Designing a nanobody against a bacterial AIM24 family protein

The target, an AIM24 family protein or one domain of it: MASRSLGRTDGEVNYGMDQPLSPPRLLPTTETSGQAPGVGYAISGELVPILHVRLDGRVPVFFEHHVVLWKNPDLQIGIHPLRGGFKRVVAGMPIVLTETQSPGEIAFSRDGAGHLFALHLNPGMAIQVREHQYLAATGNLDYTFTRQRGIANMLVGGNGFFVDRFAATNSEGVVWLHGYGNVFEKVLAPGKQIDVEPGGWIYRDDTVEMEVQMYGLKTGMLGGTSLVFNRFTGPGRVGIQSMYLHLPTSD

The starting nanobody, numbered sequentially along its chain: QVQLQESGGGLVQPGGSLRLSCAASGRTFSILSASWFRQAPGKEREFVATALRSVDEIFYADSVQGRFTVSRDNAKNTVYLQMNSLKPEDTAVYYCAIKLITKEGTTPPYWGQGTQVTVSS

The predicted pose of the binder on its target:
């Protein structure tokens, strides 16, 4: 089992191999609260935690559909089409944006056991998040619903798989994510790679490329024996979840 | 639009040190990555070091590990390359490359004009 230690290495340990073993590292949960301009937050609970957000109204928070657990009755929410959506706009179906429109308190949760965590994005940081892994983000971040690159993104009848991209171009913001089970992070040096089960990644830095790797004999059993991995190439971070929800890659 | 100003190159004896600077200027920008490359006469451009905004670790090519150090001044949008224990094999034109983020992606690298480093007795 790869996690014989407590999920923390005190340093590289050489087990007699030519190269040190460098597994993804368990993300520390050192803070259960934090702040960004106009926003305070706290994460509480075990197994299926809750993200609590307090807004003073200066910056809205936008969030994924169907993740709101509770809110102040007076807190206003808006739902409107996300302009500039790539494939959805071309197909005549808008991608919607759901956001807060007033000060108040709002709480979010997800539909499975795991961890909620915050990624603070300072100017110059950008991440891509696996579909359905983000909960909420501060409205001063640049959000796009972007197309994944690679051949696997083209296998679904002309629609590539999409990711949520968050970028801090001017000011600091926060993205709150969910990871099923425990959350780990691998930092890849330039040109270094890791293969991850398609349902096992959560986020990656903008500098990390992703492509599909297919393994197995396609001639033997159609669709039943293929083994698929997502190959990530550094430099940058890849977030990984230890309990993954397997979703059909074609649908 | 971004402009890069490289400085600090020159002639130095083996074992000596130089500090290269790469200052970025122009419109408001957000640096995603800052990298150093070098090209010796008759050779392909090779990676030297890179610093990412999102990762505290700085990555170095094996040939310079332990001798070169990258540092950043984010307030001044400047990246430095401290080169110690220089060898004749380090003789090259050194290039700074910076990538920025945008609202919808990252830019192609912006390249500096290069600064010559010559290590000879």
């Amino acid at each position: 089992m790869a996690s014989r230690s407590l999920g923390r290495t005190d340093g590289e340990v050489n087990y007699g191999m030519d190269q040190p073993l460098s597994p993804p590292r368990l993300l520390p949960t050192t803070e259960t609260s934090g702040q960004a301009p106009g926003v305070g937050y706290a994460i509480s609970g075990e197994l299926v935690p809750i993200l609590h957000v307090r807004l003073d109204g200066r910056v809205p928070v936008f969030f994924e559909h169907h993740v709101v657990l509770w809110k102040n009755p007076d807190l206003q929410i808006g739902i409107h089409p996300l302009r500039g959506g790539f494939k959805r706009v071309v197909a005549g179906m808008p991608i919607v944006l759901t956001e807060t429109q007033s000060p108040g308190e709002i709480a979010f949760s997800r539909d499975g056991a795991g961890h909620l965590f915050a990624l603070h994005l300072n100017p110059g940081m950008a991440i891509q998040v696996r579909e359905h892994q983000y909960l909420a983000a501060t409205g001063n971040l640049d959000y796009t619903f972007t197309r994944q690159r690679g051949i696997a993104n083209m296998l679904v009848g002309g629609n590539g798989f999409f990711v949520d991209r968050f970028a801090a171009t001017n000011s600091e913001g926060v993205v709150w994510l969910h990871g099923y089970g425990n959350v780990f992070e691998k930092v890849l040096a330039p040109g270094k790679q890791i293969d991850v089960e398609p349902g096992g990644w959560i986020y990656r830095d903008d500098t990390v490329e992703m492509e599909v790797q297919m393994y197995g004999l396609k001639t033997g059993m159609l669709g039943g024996t293929s083994l698929v991995f997502n190959r990530f190439t550094g430099p940058g971070r890849v977030g990984i979840q230890s309990m993954y929800l397997h979703l059909p890659t074609s649908d | 639009q971004v402009q890069l100003q490289e400085s600090g190159g020159g002639l130095v004896q083996p074992g000596g040190s130089l500090r290269l600077s790469c200052a970025a200027s122009g419109r408001t920008f957000s640096i995603l990555s800052a990298s150093w490359f070098r090209q010796a006469p008759g050779k392909e451009r090779e990676f030297v070091a890179t610093a990412l905004r999102s990762v505290d670790e700085i990555f170095y090519a094996d040939s310079v590990q332990g001798r070169f150090t990258v540092s950043r001044d984010n307030a001044k949008n400047t990246v430095y390359l401290q080169m110690n224990s220089l060898k004749p094999e380090d003789t090259a034109v050194y290039y700074c490359a910076i990538k920025l983020i945008t609202k919808e992606g990252t830019t192609p690298p912006y390249w500096g004009q290069g600064t010559q480093v010559t290590v000879s007795s």

The site combines strands and loops. The binder's CDR2 covers a largely nonpolar patch at target V187 to P190 and P235, and hydrogen bonds to target D205 and the P123 backbone. CDR3 lies against target G124, A126 and T169, with its backbone hydrogen bonded to target R165, while CDR1 touches target T169 and T207. Every structure and every effect on binding here is computed from a model of the interface, and none is measured.

As for the first candidate, I101L+K103S, the binder ends up with better predicted binding than the start. In CDR3, L101 keeps target G124, A126 and T169 and trades A168 for A167. S103, like the lysine, rests against target D142 and bonds to R165 through its backbone, so a long cationic side chain seems unnecessary there. Binder G105 loses its bond to target R165. These small changes don't clearly explain the gain, but both substitutions carry forward.

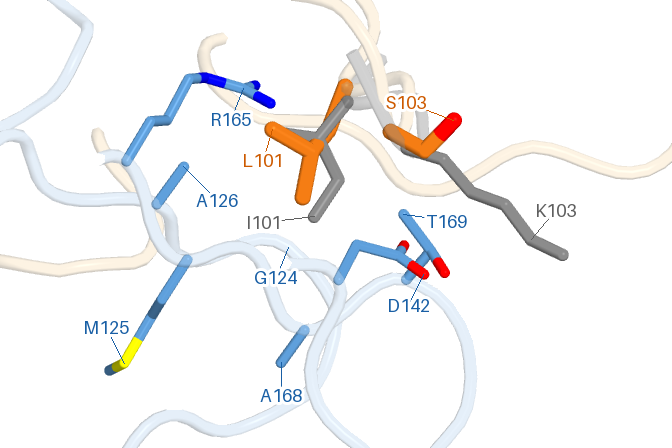
I101L+K103S near target G124, A126, D142 and R165, with old side chains gray, new ones orange and target residues blue. Dashes in these pictures mark polar contacts in a single prediction; the text counts only contacts that most of the models share.

By the model's reckoning, V55I+G105K+P109Y is a stronger binder than the best design so far. In CDR2, I55 stays against target R237 and exchanges V187 for G236. K105 only grazes target R165. Position 109 of CDR3, previously without a steady partner, now pairs its backbone with target S3 and packs against S5 and L6. That added surface may help, though no substitution is tested alone. All three are kept.

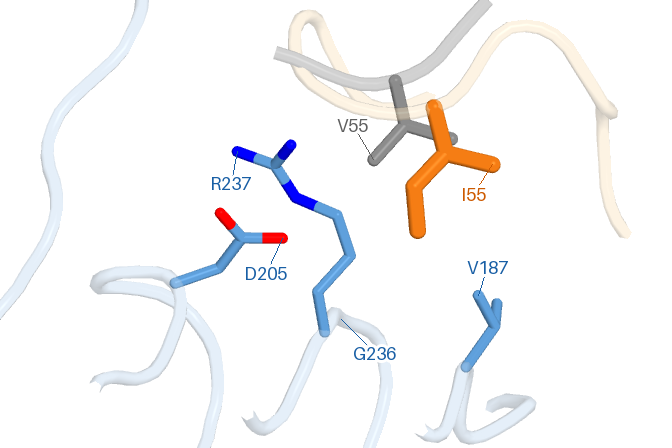
V55I beside target V187, G236 and R237.

I'd call S54D+T106R a heavy loser for predicted binding, with no reliable pose. Binder S54 and T106 had hydrogen bonded to target D205 and D206, respectively. An aspartate at 54 would face a like charge, and arginine at 106, although complementary in charge, may be too long to replace the threonine.

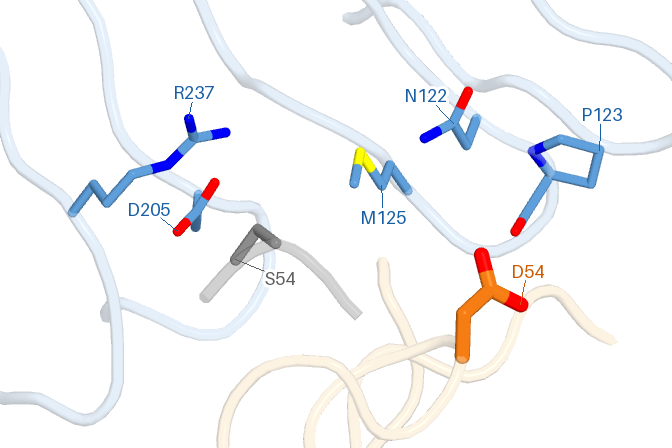
S54D laid onto the earlier pose, near target D205 and R237.

K99E+L101F+T102E in CDR3 likely gives a far poorer binder than the best design so far, one the model cannot place with confidence. K99 had packed on target T207, and T102 had bonded to target R165 through its backbone. Acid near target D206, or a rigid ring where L101 fitted against target G124 and A126, could be responsible.

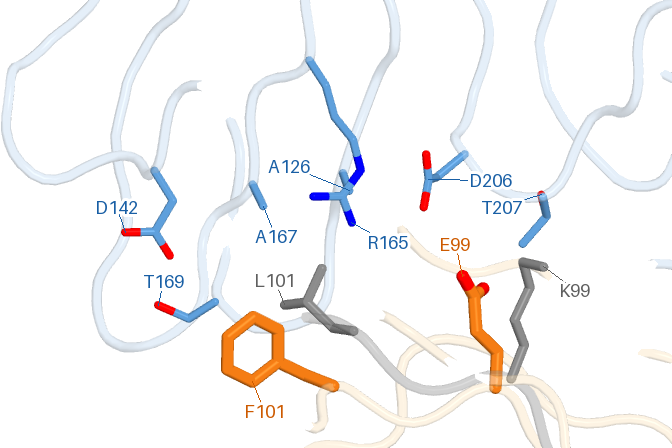
L101F and K99E laid onto the earlier pose, with target A126, R165, D206 and T207.

Bearing S30T+L52S+R53K, the binder is predicted to bind much less strongly, and no dependable pose emerges. S30 in CDR1 had only brushed the target, but L52 covered target T207 and P235, and R53 bonded to the target P123 backbone. Serine gives up nonpolar surface, and lysine keeps the charge without arginine's reach and bonding geometry, so I suspect the CDR2 pair.

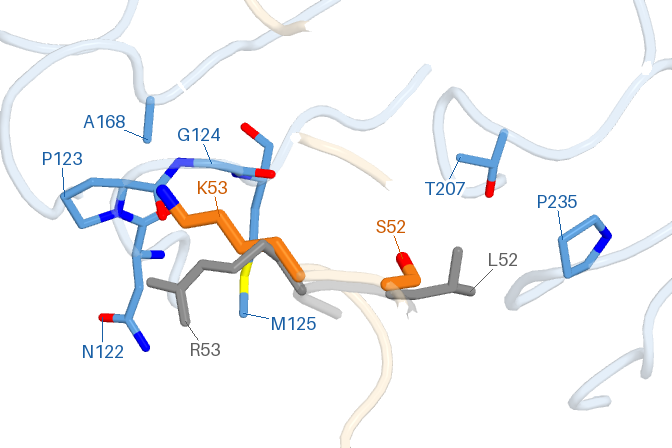
L52S and R53K laid onto the earlier pose, near target P123, G124, T207 and P235.

With I55L+F59V+T102G, the binder ends up far worse in the prediction, without a convincing placement. Leucine reshapes the side chain that met target G236 and R237, valine removes the ring lying on target A189 and P190, and glycine may loosen the backbone that held target R165. Their effects cannot be separated.

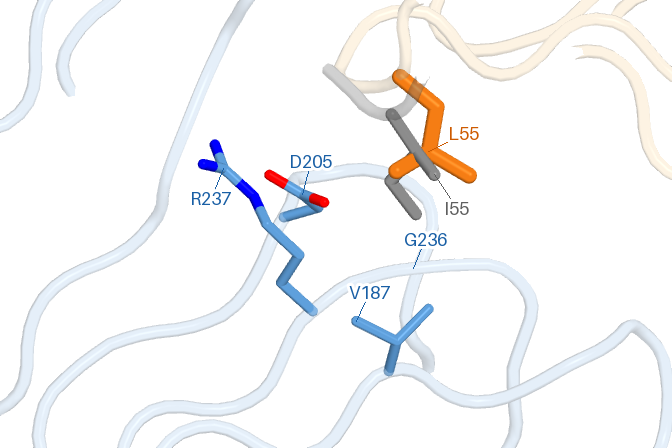
I55L laid onto the earlier pose, beside target V187, G236 and R237.

The model reckons T50V+P108Y a much weaker binder than the best design so far and finds no trustworthy pose. T50 in CDR2 had touched target P190 and P235, and P108 in CDR3 had touched target A2. Valine looks reasonable against prolines, so the contacts explain little, though losing P108 could unsettle the loop.

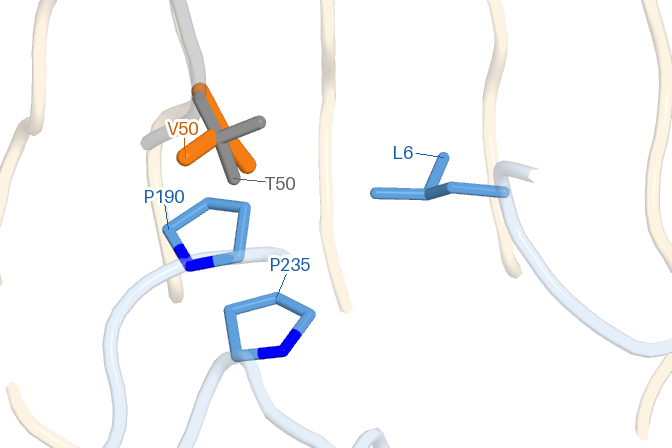
T50V laid onto the earlier pose, with target L6, P190 and P235.

I'd expect L101V+Y109D to be a large loss for binding. The shorter V101 keeps target G124 and T169 and gains a backbone bond to R165, but lets go of A126. D109 has no steady contact where tyrosine held the target's N-terminal segment. The pose shifts, giving binder K99 a salt bridge to target D206 but also bringing it near the like-charged R165. The new polar contacts apparently do not repay the lost packing.

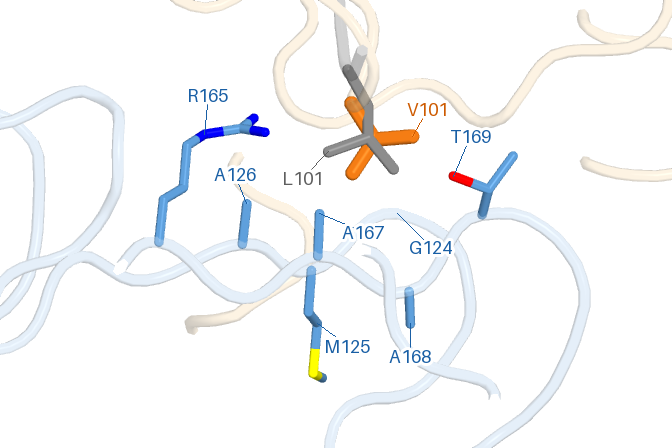
L101V among target G124, A126, R165 and T169.

L52S+F59L+K99Q in the binder: likely far poorer than the best design so far, with its position unresolved. The original side chains packed against target P235, P190 and T207. Shrinking both 52 and 59 plausibly strips the cover from the nonpolar patch, and the cost of losing the charge at 99 is unknown.

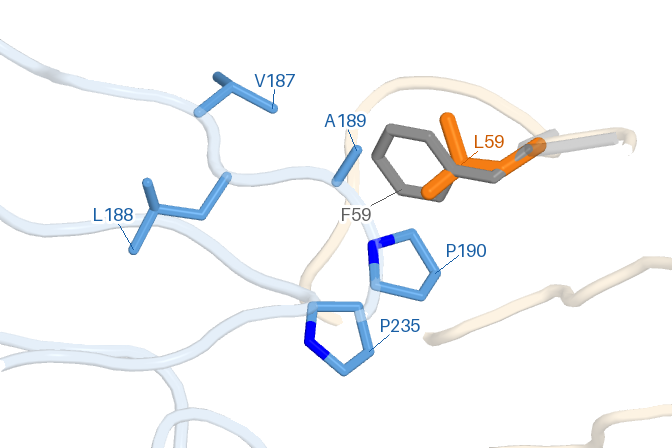
F59L laid onto the earlier pose, over target V187 to P190 and P235.

Bearing L52H alone, the binder is computed to bind much less strongly and has no credible pose. Here the loss belongs to one position, where leucine lay against target T207 and P235. Histidine supplies bulk, but it is flat and polar. Together with the two serine candidates, this suggests that the spot needs an aliphatic side chain.

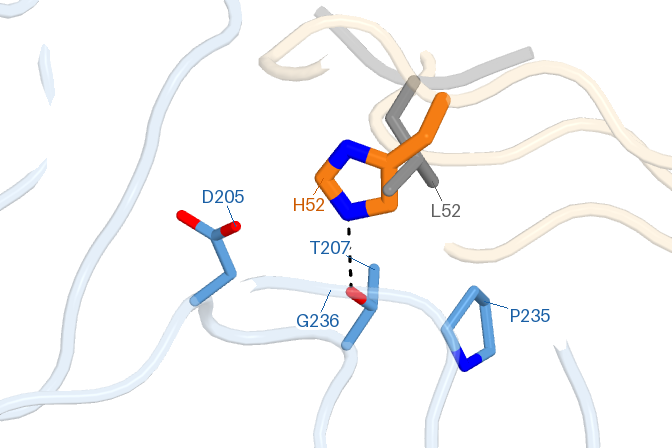
L52H laid onto the earlier pose, near target T207 and P235.

As for I31T+S33V+L101Y, predicted binding ends up far worse, and the model settles on no pose. I31 and S33 in CDR1 had only skimmed target G124 and T207. As with phenylalanine, a ring at 101 may not fit against target G124 and A126, although the CDR1 substitutions could also disturb their own loop.

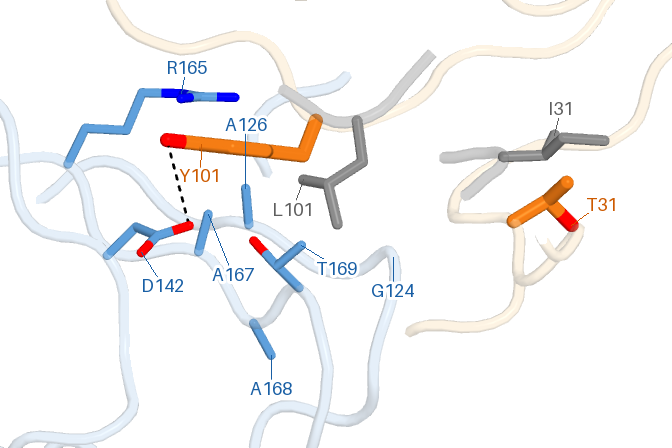
L101Y and I31T laid onto the earlier pose, near target G124, A126 and T169.

By the model's reckoning, L32N is a stronger binder than the best design so far. This CDR1 leucine had packed against target M125, A126 and D206, whereas asparagine hydrogen bonds to the target G124 backbone. Binder S30 gains a bond to the target T169 backbone, and F59 regains target V187 and L188. A few contacts go, including an unfavorable approach of binder E44 to target E12. A small amide seems to suit this exposed backbone, and N32 carries forward.

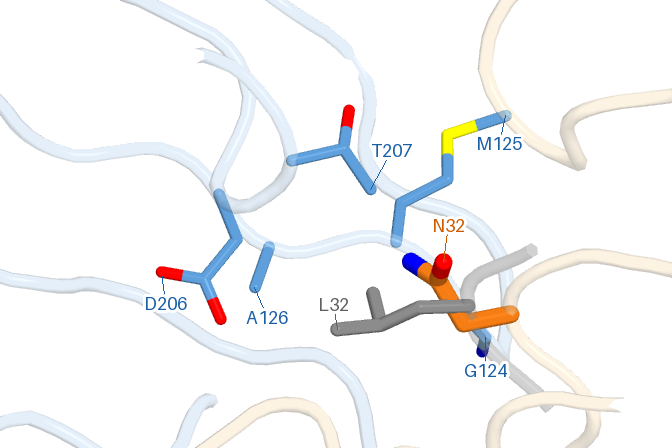
L32N beside target G124, M125, A126 and D206.

I'd call R53S+E104P a loser for predicted binding. S53 still touches target G124 but loses M125 and the bond to the P123 backbone. In CDR3, P104 packs on target T144 and bonds through its backbone to R165, both of which the glutamate only grazed. However, binder S103 loses target D142 and R165, so the proline may merely redistribute the loop's contacts.

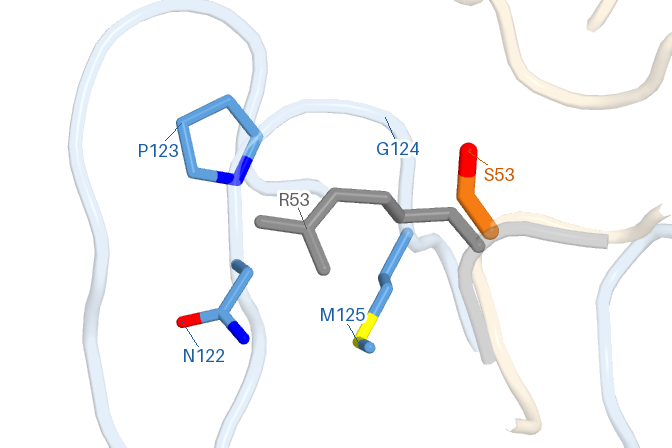
R53S near target P123, G124 and M125.

R53S+T102S+E104P is likewise expected to be poorer than the best design so far. The pose shifts, and S53 bonds to the target G124 backbone instead of P123. P104 bonds to target R165 and touches K87, but binder S102 and S103 lose their R165 bonds, and F59 slips off target V187 and L188. The replacement contacts seem insufficient.

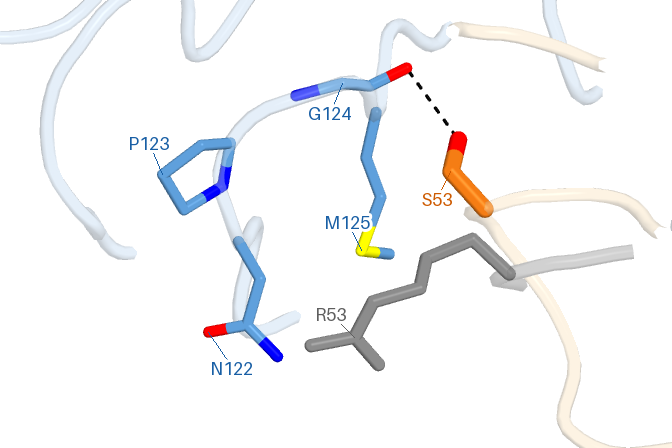
R53S with target N122, P123, G124 and M125.

Bearing S30I+A34M+E104P, the binder is predicted to bind far less strongly. I30 packs on target T169 but has no hydroxyl to bond with its backbone. M34, like the alanine, has no steady target contact and could only act indirectly. P104 hardly engages the target, and binder S103 again loses target D142 and R165. In all three candidates containing P104, that R165 bond disappears.

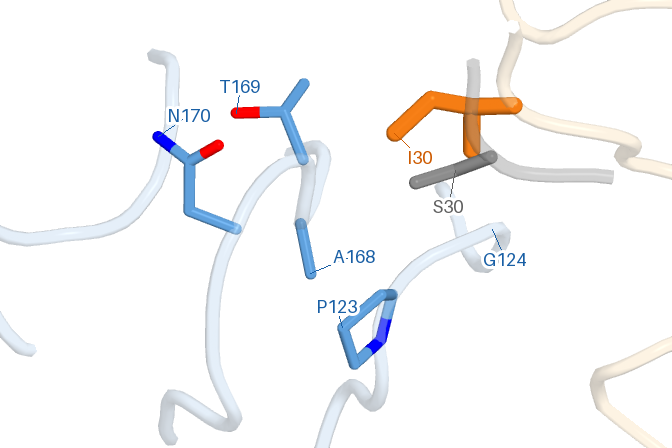
S30I beside target G124, A168 and T169.

The best design overall carries L32N+V55I+I101L+K103S+G105K+P109Y. It is predicted to bind far better than the start, with a confidently modelled interface.

Its sequence: QVQLQESGGGLVQPGGSLRLSCAASGRTFSINSASWFRQAPGKEREFVATALRSIDEIFYADSVQGRFTVSRDNAKNTVYLQMNSLKPEDTAVYYCAIKLLTSEKTTPYYWGQGTQVTVSS

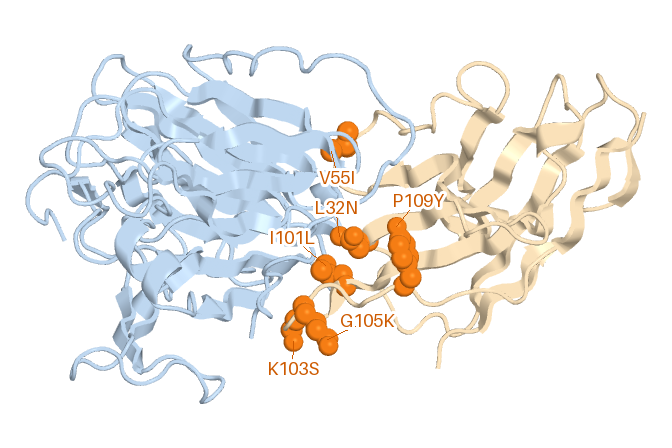
The final complex, with the target pale blue, the binder pale orange and side chains that differ from the start as orange spheres.

For this target, the predictions favor nonpolar cover around its P190 and P235, supplied by the binder's aliphatic L52, aromatic F59 and framework F47, with I55 alongside. They favor hydrogen bonds from binder S30, N32 and R53 to the target backbone at T169, G124 and P123, and small hydroxyl side chains at binder 54 and 106 facing target D205 and D206. CDR3 does best with leucine at 101 and the backbone of 102 and 103 holding target R165. Y109 arrives with a gain, though its contacts are not evident in the final interface.

The best-supported lessons are to use asparagine over leucine at binder 32 and to avoid histidine at 52. Since they rest on combined substitutions, the other cautions are more tentative: avoid shrinking binder 52, 53 or 59, or placing an acid at 54, a ring at 101 or a proline at 104.